# Varying a minibinder against a bacterial serine/threonine protein kinase

The target is a bacterial serine/threonine protein kinase, or one domain of it.

Target sequence: MAATPDIQVCPGCGSRLQAVDGPTHAYMTSSPACWAAFNVVIAREFGDPGLMDIHGLTVDAWAVQHPGDGSRRAIQSVGLHLARLWVQLDQGSSGRAANRAMLGFAERKADLPEMPPRQVYAVTVADVVDASDPEAHRTAVMIWARAVWADWADQHEFIQRWAMAGSK

Starting binder sequence: METKEEFVDKAKKYGKDHPFIIDYLAFDFFEDNQTEEQLKVLISAVDEALVAFPNNFSLLILRKAAIKALKIAQQ

In silico complex, binder last:
Amino acid sequence: MAATPDIQVCPGCGSRLQAVDGPTHAYMTSSPACWAAFNVVIAREFGDPGLMDIHGLTVDAWAVQHPGDGSRRAIQSVGLHLARLWVQLDQGSSGRAANRAMLGFAERKADLPEMPPRQVYAVTVADVVDASDPEAHRTAVMIWARAVWADWADQHEFIQRWAMAGSK
Amino acid sequence: METKEEFVDKAKKYGKDHPFIIDYLAFDFFEDNQTEEQLKVLISAVDEALVAFPNNFSLLILRKAAIKALKIAQQ
């Protein structure tokens, strides 16, 4: 039987990737193909010192796009990752500084509201996974991260205010 | 520099509710710990965290990267 490539549409972010059999994250909703693509991207970043500085953008972009099962934990995860995305993109925070900020955000998670769901994302991990050259990878991640932030424009003022309140 | 105990304690504190915080902690720990002796301690710390979170993808990927880095450092 000749194989016809099947496209998996990710239930979390809507990415369209060639179907694979495999695992997904324990509670973040994605297709196996989307999860596999994300793992390729982050493994590339773990293996290349020149990409370590953008790794937080990759994780935050993916995590925002995969809110999971609707539990309070999953809902709060989107808000936390949006706040960390902002501090990296707007304030130029290093990975270490952004990680420190994220720990502070996690201590305050109780006052994060339910984030509204998103239907469609302009840029996903599918737009990054094939950009294996380090410079192409960095450019693709930056485009992806900025597109994710833009998709949440109606929440910008709230996220910025919330994040700044935690960074005293 | 973060110690093994500090890494494991933070991973356990945040990891159930925020599995991507483990990723950030792991990446920071890896970036700071690139010598042969540091990598041995790091792998031990990751293995301890994996007892609590055996399917955490960041710990699994970090472990593979650290073993590869250790082999290089031993050359």
């Amino acid at each position: 039987m000749a194989a016809t490539p099947d496209i998996q549409v990710c239930p979390g972010c809507g990415s369209r990737l060639q179907a694979v059999d495999g695992p997904t994250h324990a509670y973040m909703t994605s297709s196996p193909a989307c999860w596999a693509a994300f793992n390729v991207v982050i493994a590339r970043e773990f293996g290349d010192p020149g990409l370590m500085d953008i790794h937080g953008l990759t994780v935050d972009a993916w995590a925002v796009q995969h809110p999971g099962d609707g539990s309070r934990r999953a809902i709060q995860s989107v808000g936390l990752h949006l706040a960390r995305l902002w501090v990296q993109l707007d304030q130029g925070s290093s990975g270490r500084a952004a990680n420190r900020a994220m720990l502070g955000f996690a201590e305050r998670k109780a006052d994060l509201p339910e984030m509204p769901p998103r239907q469609v994302y302009a840029v996903t991990v599918a737009d990054v996974v094939d950009a294996s050259d380090p410079e192409a990878h960095r450019t693709a991640v930056m485009i992806w991260a900025r597109a994710v932030w833009a998709d949440w424009a109606d929440q910008h003022e709230f996220i910025q205010r919330w994040a700044m309140a935690g960074s005293k | 520099m973060e110690t093994k105990e500090e890494f494991v304690d933070k991973a356990k504190k945040y990891g159930k509710d925020h599995p991507f915080i483990i990723d950030y902690l792991a990446f920071d720990f890896f970036e700071d710990n690139q010598t042969e002796e540091q990598l041995k301690v790091l792998i031990s710390a990751v293995d301890e965290a994996l007892v609590a979170f055996p399917n955490n993808f960041s710990l699994l990927i970090l472990r593979k990267a650290a073993i590869k880095a250790l082999k290089i450092a031993q050359q």

All structures here, and the effects on binding judged from them, are computed rather than measured.

## Round 1

Are Tyr24 to Trp and Phe27 to Tyr, in the binder's helix 2, tolerated without loss of predicted affinity?

Yes, it is about unchanged, and the starting design stays. Trp24 lacks tyrosine's hydrogen bonds to target Asp60, His81 and Arg84. Tyr27 adds one to the backbone of target Met52, which may compensate.

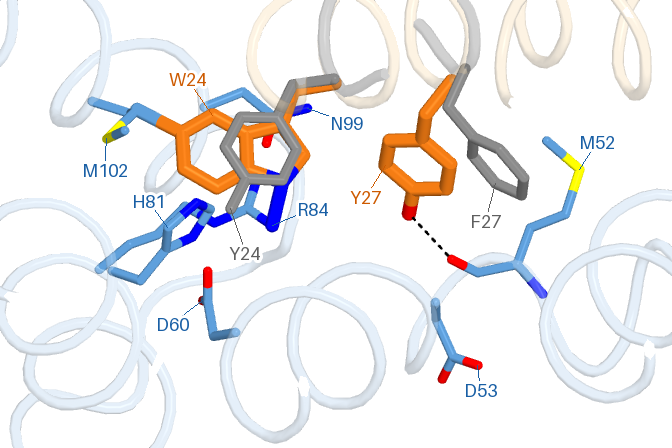
Tyr24 to Trp and Phe27 to Tyr (old side chains gray, new orange), with target Met52, Asp60 and His81 in blue. These views use one predicted model apiece and draw its polar contacts as dashes; only those that persist from model to model count as bonds in the text.

## Round 2

True or false: His18 to Ile, in a loop, and Phe20 to Gln, in helix 2, would favor binding.

False; predicted binding is about the same, so neither is kept. Ile18 trades a hydrogen bond to target Lys109 for packing against Leu80 and Ala106. Gln20 gives up much of the ring's hydrophobic contact but hydrogen-bonds to target Tyr27.

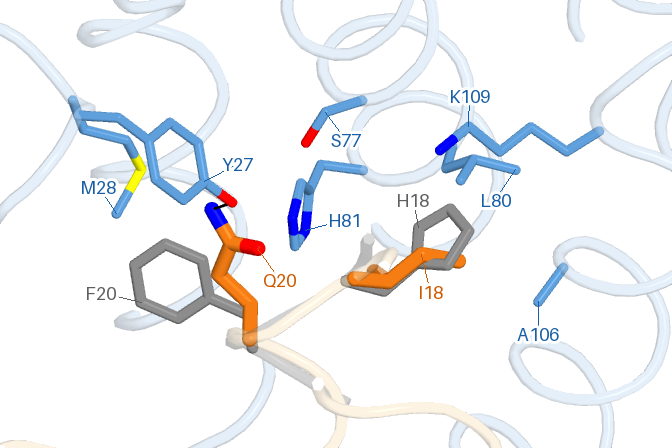
His18 to Ile and Phe20 to Gln, with target Tyr27, Leu80 and Lys109.

## Round 3

What do Ile21 to Gln and Tyr24 to Trp, both in helix 2, do to predicted affinity?

They lower it. Polar Gln21 loses isoleucine's hold on target Met102 and Leu103, and Trp24 again lacks tyrosine's side-chain hydrogen bonds, this time with no apparent compensation.

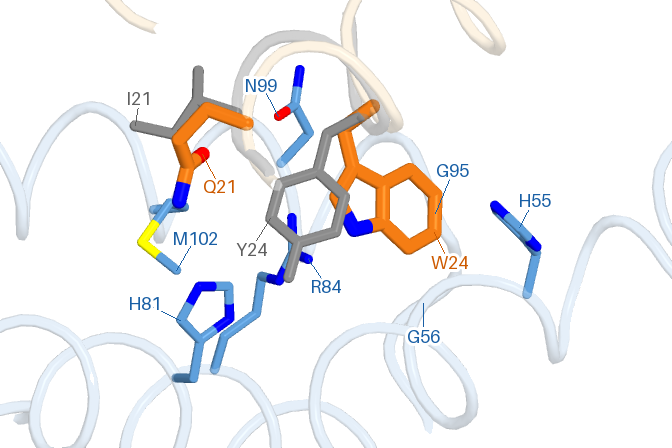
Ile21 to Gln and Tyr24 to Trp, with target Arg84, Asn99 and Met102.

## Round 4

What is the verdict on the loop changes Asp17 to Glu and His18 to Asp?

Very favorable: predicted binding rises sharply, and both are carried forward. Glu17 makes a backbone hydrogen bond with target Lys109, replacing a salt bridge. Asp18 turns from that lysine to hydrogen-bond with target Ser77 and His81, donors that plausibly suit a short carboxylate. Either change could be responsible.

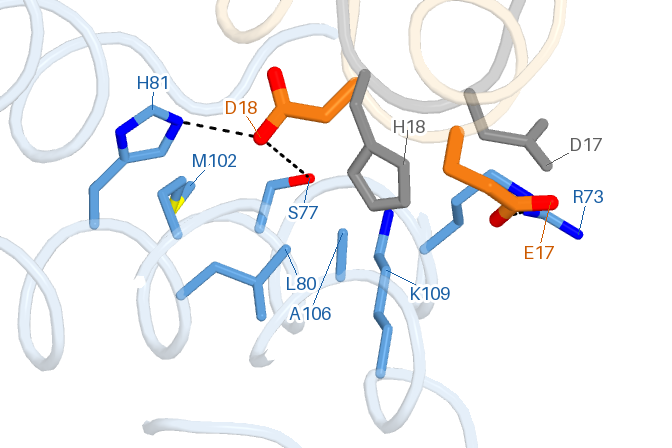
Asp17 to Glu and His18 to Asp, with target Ser77, His81 and Lys109.

## Round 5

How do Ile21 to Val and, in helix 4, Phe57 to Tyr change affinity?

They are predicted to lower it. Val21 still touches target Met102, but binder Leu25 loses target Leu103. Tyr57 keeps target Trp35, Phe38 and Ile42 while losing His25; its hydroxyl may suit this hydrophobic patch poorly.

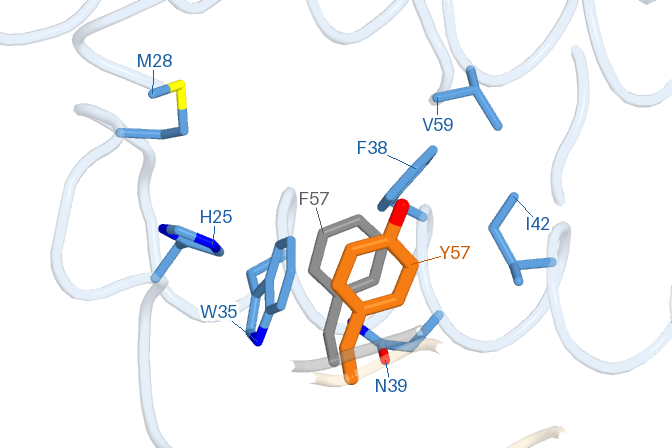
Phe57 to Tyr, with target His25, Trp35, Phe38 and Ile42.

## Round 6

How do Ile21 to Glu and, in helix 4, Ala65 to Ile affect the bound state?

The modelled complex is greatly destabilized. Ile65 gains packing against target Phe46 and Gly47, but Glu21 lets go of target Met102. Putting a charge beside that nonpolar surface may outweigh the gain.

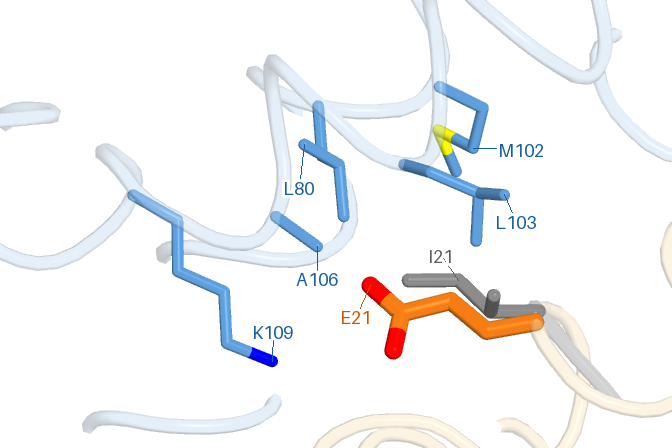
Ile21 to Glu, with target Met102, Ala106 and Lys109.

## Round 7

Can the binder take Ile21 to Leu and Tyr24 to Trp without losing affinity?

No, predicted affinity falls steeply. Leu21 adds contact with target Leu80 and Ala106, but Trp24 forfeits the hydrogen bonds to target Asp60 and His81. Extra hydrophobic contact seems a poor substitute here.

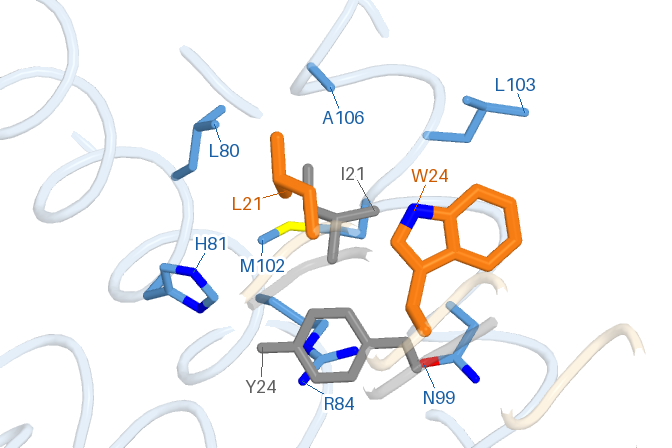
Ile21 to Leu and Tyr24 to Trp, with target Leu80, His81 and Met102.

## Round 8

True or false: Asp23 to Ser and Phe27 to Ala, in helix 2, would improve on the best design so far.

True; predicted binding improves, and both are kept. Ser23 rests against target His55 and Val59 without aspartate's hydrogen bond. Ala27 gives up target Glu45 and Met52, while binder Ala26 now reaches target Phe46. Smaller side chains may let the helix settle better, though the contacts alone do not explain the gain.

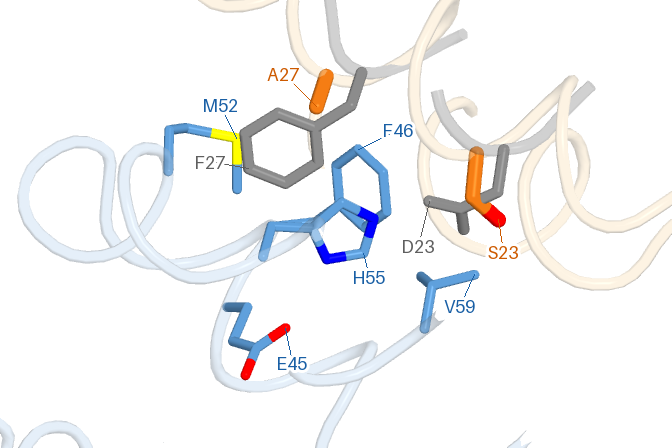
Asp23 to Ser and Phe27 to Ala, with target Phe46, His55 and Val59.

## Round 9

What happens to predicted affinity with Lys16 to Gln, in the loop, and Leu62 to Tyr, in helix 4?

It drops. Position 16 only grazes the target either way, and Tyr62 meets target Phe46 as leucine did. Binder Asp28 loses its salt bridge to target Arg96, perhaps because the larger ring shifts the binder.

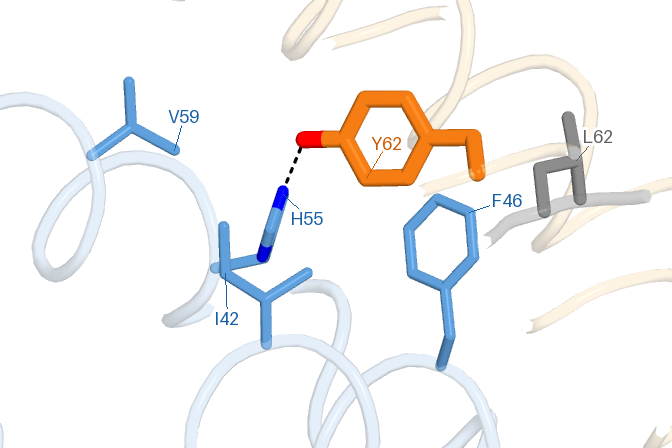
Leu62 to Tyr, with target Ile42 and Phe46.

## Round 10

How should Ser23 to Thr and the loop change Gln34 to Ile be judged?

Very unfavorably: predicted binding falls a long way. Ile34 gains contact with target Pro49, but Thr23 only brushes target His55 and Val59, and binder Ala27 loses target Phe46 and His55. Threonine's branching may disturb this close fit.

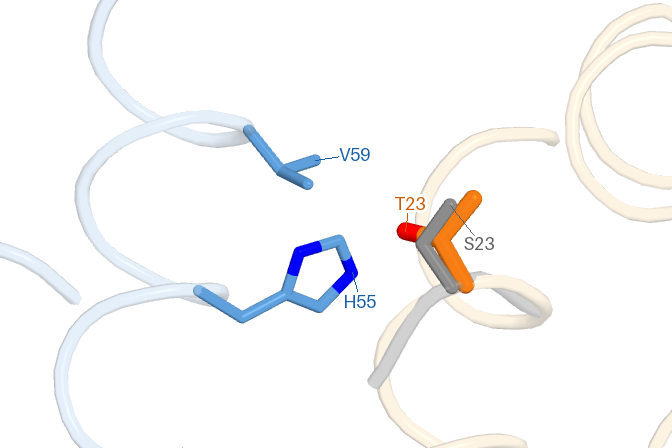
Ser23 to Thr, with target His55 and Val59.

## Round 11

How does affinity respond to Glu17 to Leu and, in helix 4, Ile61 to Asn?

It is expected to stay about level, and neither is kept. Leu17 retains the backbone hydrogen bond with target Lys109 and adds contact with Ala106. Asn61 swaps packing against target Ala43 for a hydrogen bond to Asn39, possibly an even trade.

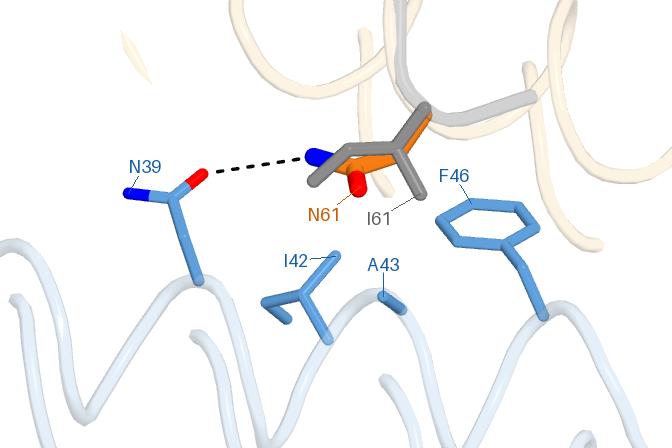
Ile61 to Asn, with target Asn39, Ile42, Ala43 and Phe46.

## Round 12

What impact do Glu17 to Phe and Ala27 to Arg have on the bound state?

Its predicted stability hardly moves, so the best design so far stands. Phe17 also preserves the backbone bond with target Lys109. Arg27 hydrogen-bonds to the backbone of target Met52, but repulsion from nearby target Arg96 may cancel the benefit.

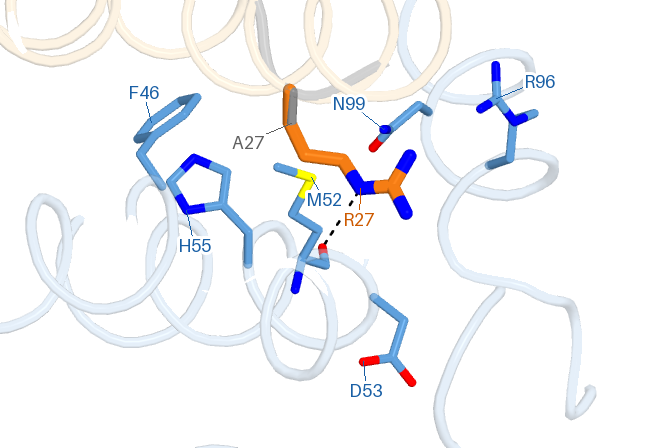
Ala27 to Arg, with target Met52, His55 and Arg96.

## Round 13

Are Phe20 to Glu and Phe30 to Ala, in helix 2, tolerated without loss of affinity?

Yes, predicted affinity even improves, and both are carried forward. Glu20 leaves target Phe38 and Trp62 but hydrogen-bonds to His25 and Tyr27, suggesting that this site welcomes a polar tip. Ala30 touches target Met52 in place of Phe46, and binder Asp18 gains a salt bridge to target Lys109. The credit cannot be split between the two changes.

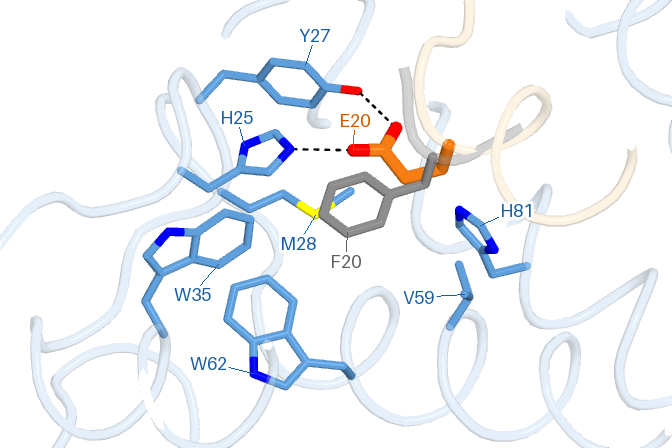
Phe20 to Glu, with target His25, Tyr27 and Met28.

## Round 14

True or false: Ala27 to Phe and Ala30 to Phe would favor binding.

False; predicted binding is far weaker. Phe27 adds contact with target Phe46 and Met52, and Phe30 touches that same methionine. Yet binder Glu20 loses its contacts with target His25 and Val59, so the rings together may unseat the helix.

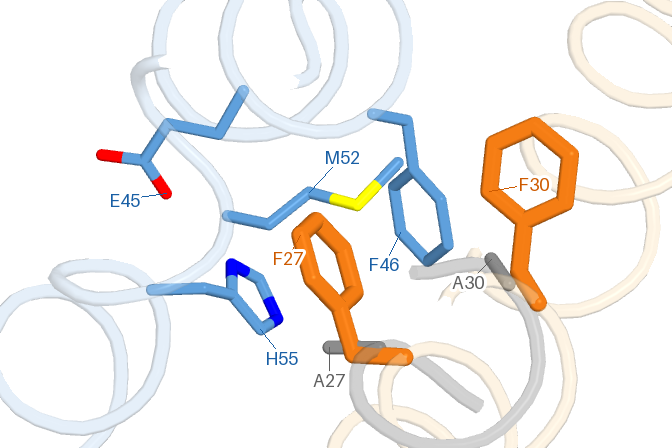
Ala27 to Phe and Ala30 to Phe, with target Phe46, Met52 and His55.

## Round 15

What do Asp28 to Tyr and Glu31 to Phe, late in helix 2, do to predicted affinity?

They lower it greatly. Both acids form salt bridges with target Arg96, which aromatic side chains cannot do. That is a likely cause, but this variant cannot be placed reliably on the target, so its contacts are unknown.

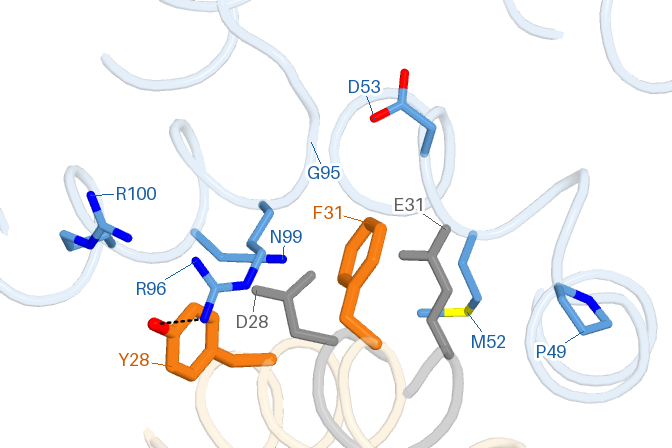
Asp28 to Tyr and Glu31 to Phe, with target Met52, Arg96 and Asn99.

## Round 16

What verdict do Tyr24 to Arg and Ala27 to Tyr receive?

Strongly unfavorable; computed binding drops sharply. Arg24 forms a salt bridge with target Asp60, but loses His81 and Met102 and lies near the like charge of Arg84. Tyr27 hydrogen-bonds to the backbone of target Ile42. Meanwhile binder Lys13 and Tyr14 lose target Glu107, suggesting that the new bonds come at the expense of the wider fit.

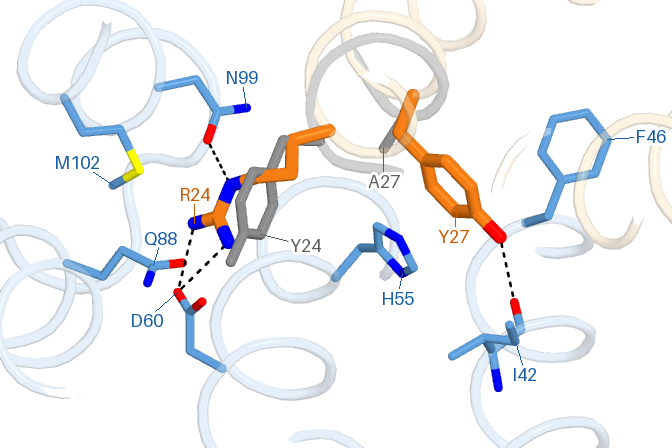
Tyr24 to Arg and Ala27 to Tyr, with target Ile42, Asp60 and Asn99.

## Round 17

How do Tyr14 to Phe, in helix 1, and Pro19 to Val, in helix 2, change affinity?

They are predicted to leave it about unchanged, and neither is kept. Phe14 loses the hydrogen bond to target Glu107 but retains its packing and adds target Ala106. Val19 sits against target Tyr27 as proline did.

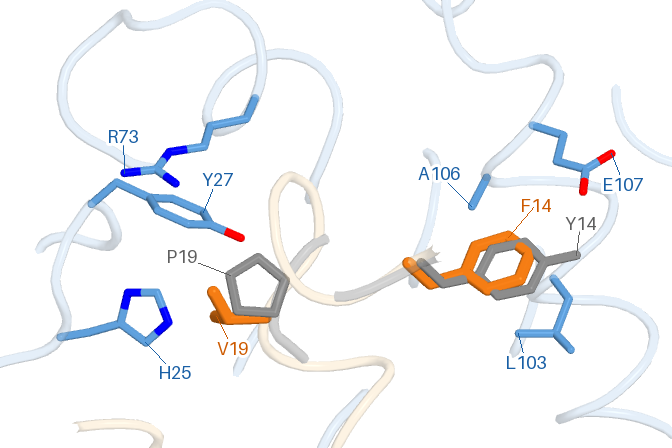
Tyr14 to Phe and Pro19 to Val, with target Tyr27, Leu103 and Glu107.

## Which design comes out best?

The design from round 13 does, with predicted binding far better than at the start. It carries Asp17 to Glu, His18 to Asp, Phe20 to Glu, Asp23 to Ser, Phe27 to Ala and Phe30 to Ala.

Final sequence: METKEEFVDKAKKYGKEDPEIISYLAADFAEDNQTEEQLKVLISAVDEALVAFPNNFSLLILRKAAIKALKIAQQ

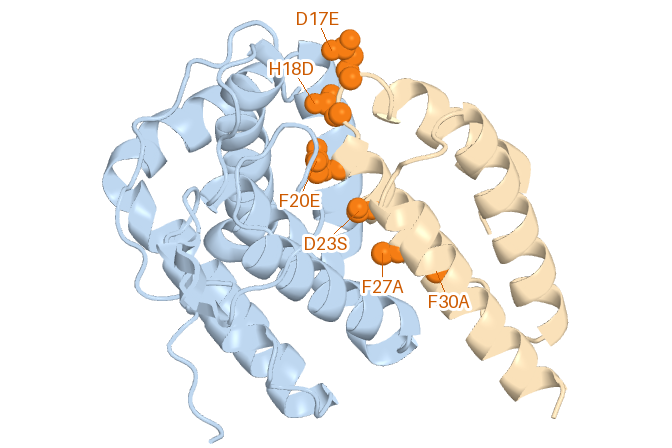
The final complex, with the target pale blue, the binder pale orange and side chains that differ from the start as orange spheres.

## What does this target want from a binder?

Because the changes come in pairs, preferences at single positions are inferences. Along helix 2, the predictions favor hydrophobic Ile21 against target Met102, Tyr24 hydrogen-bonded to target Asp60 and His81, and acids at binder positions 28, 31 and 32 around target Arg96. They also favor acids at 18 and 20, facing target Lys109, His25 and Tyr27, and small residues at 23, 27 and 30.

In helix 4, the favored design sets hydrophobic Phe57, Ile61 and Leu62 against the target patch of Trp35, Phe38, Ile42 and Phe46. Binder position 17 appears permissive, and position 14 accepts tyrosine or phenylalanine.

The predictions argue against replacing binder Ile21, and against tyrosine at 57 or 62, threonine at 23, arginine at 24, and aromatic pairs at 27 and 30 or at 28 and 31. Tryptophan at 24 and arginine at 27 break even at best. On this surface, well-placed polar partners and room for helix 2 seem to count for more than added bulk.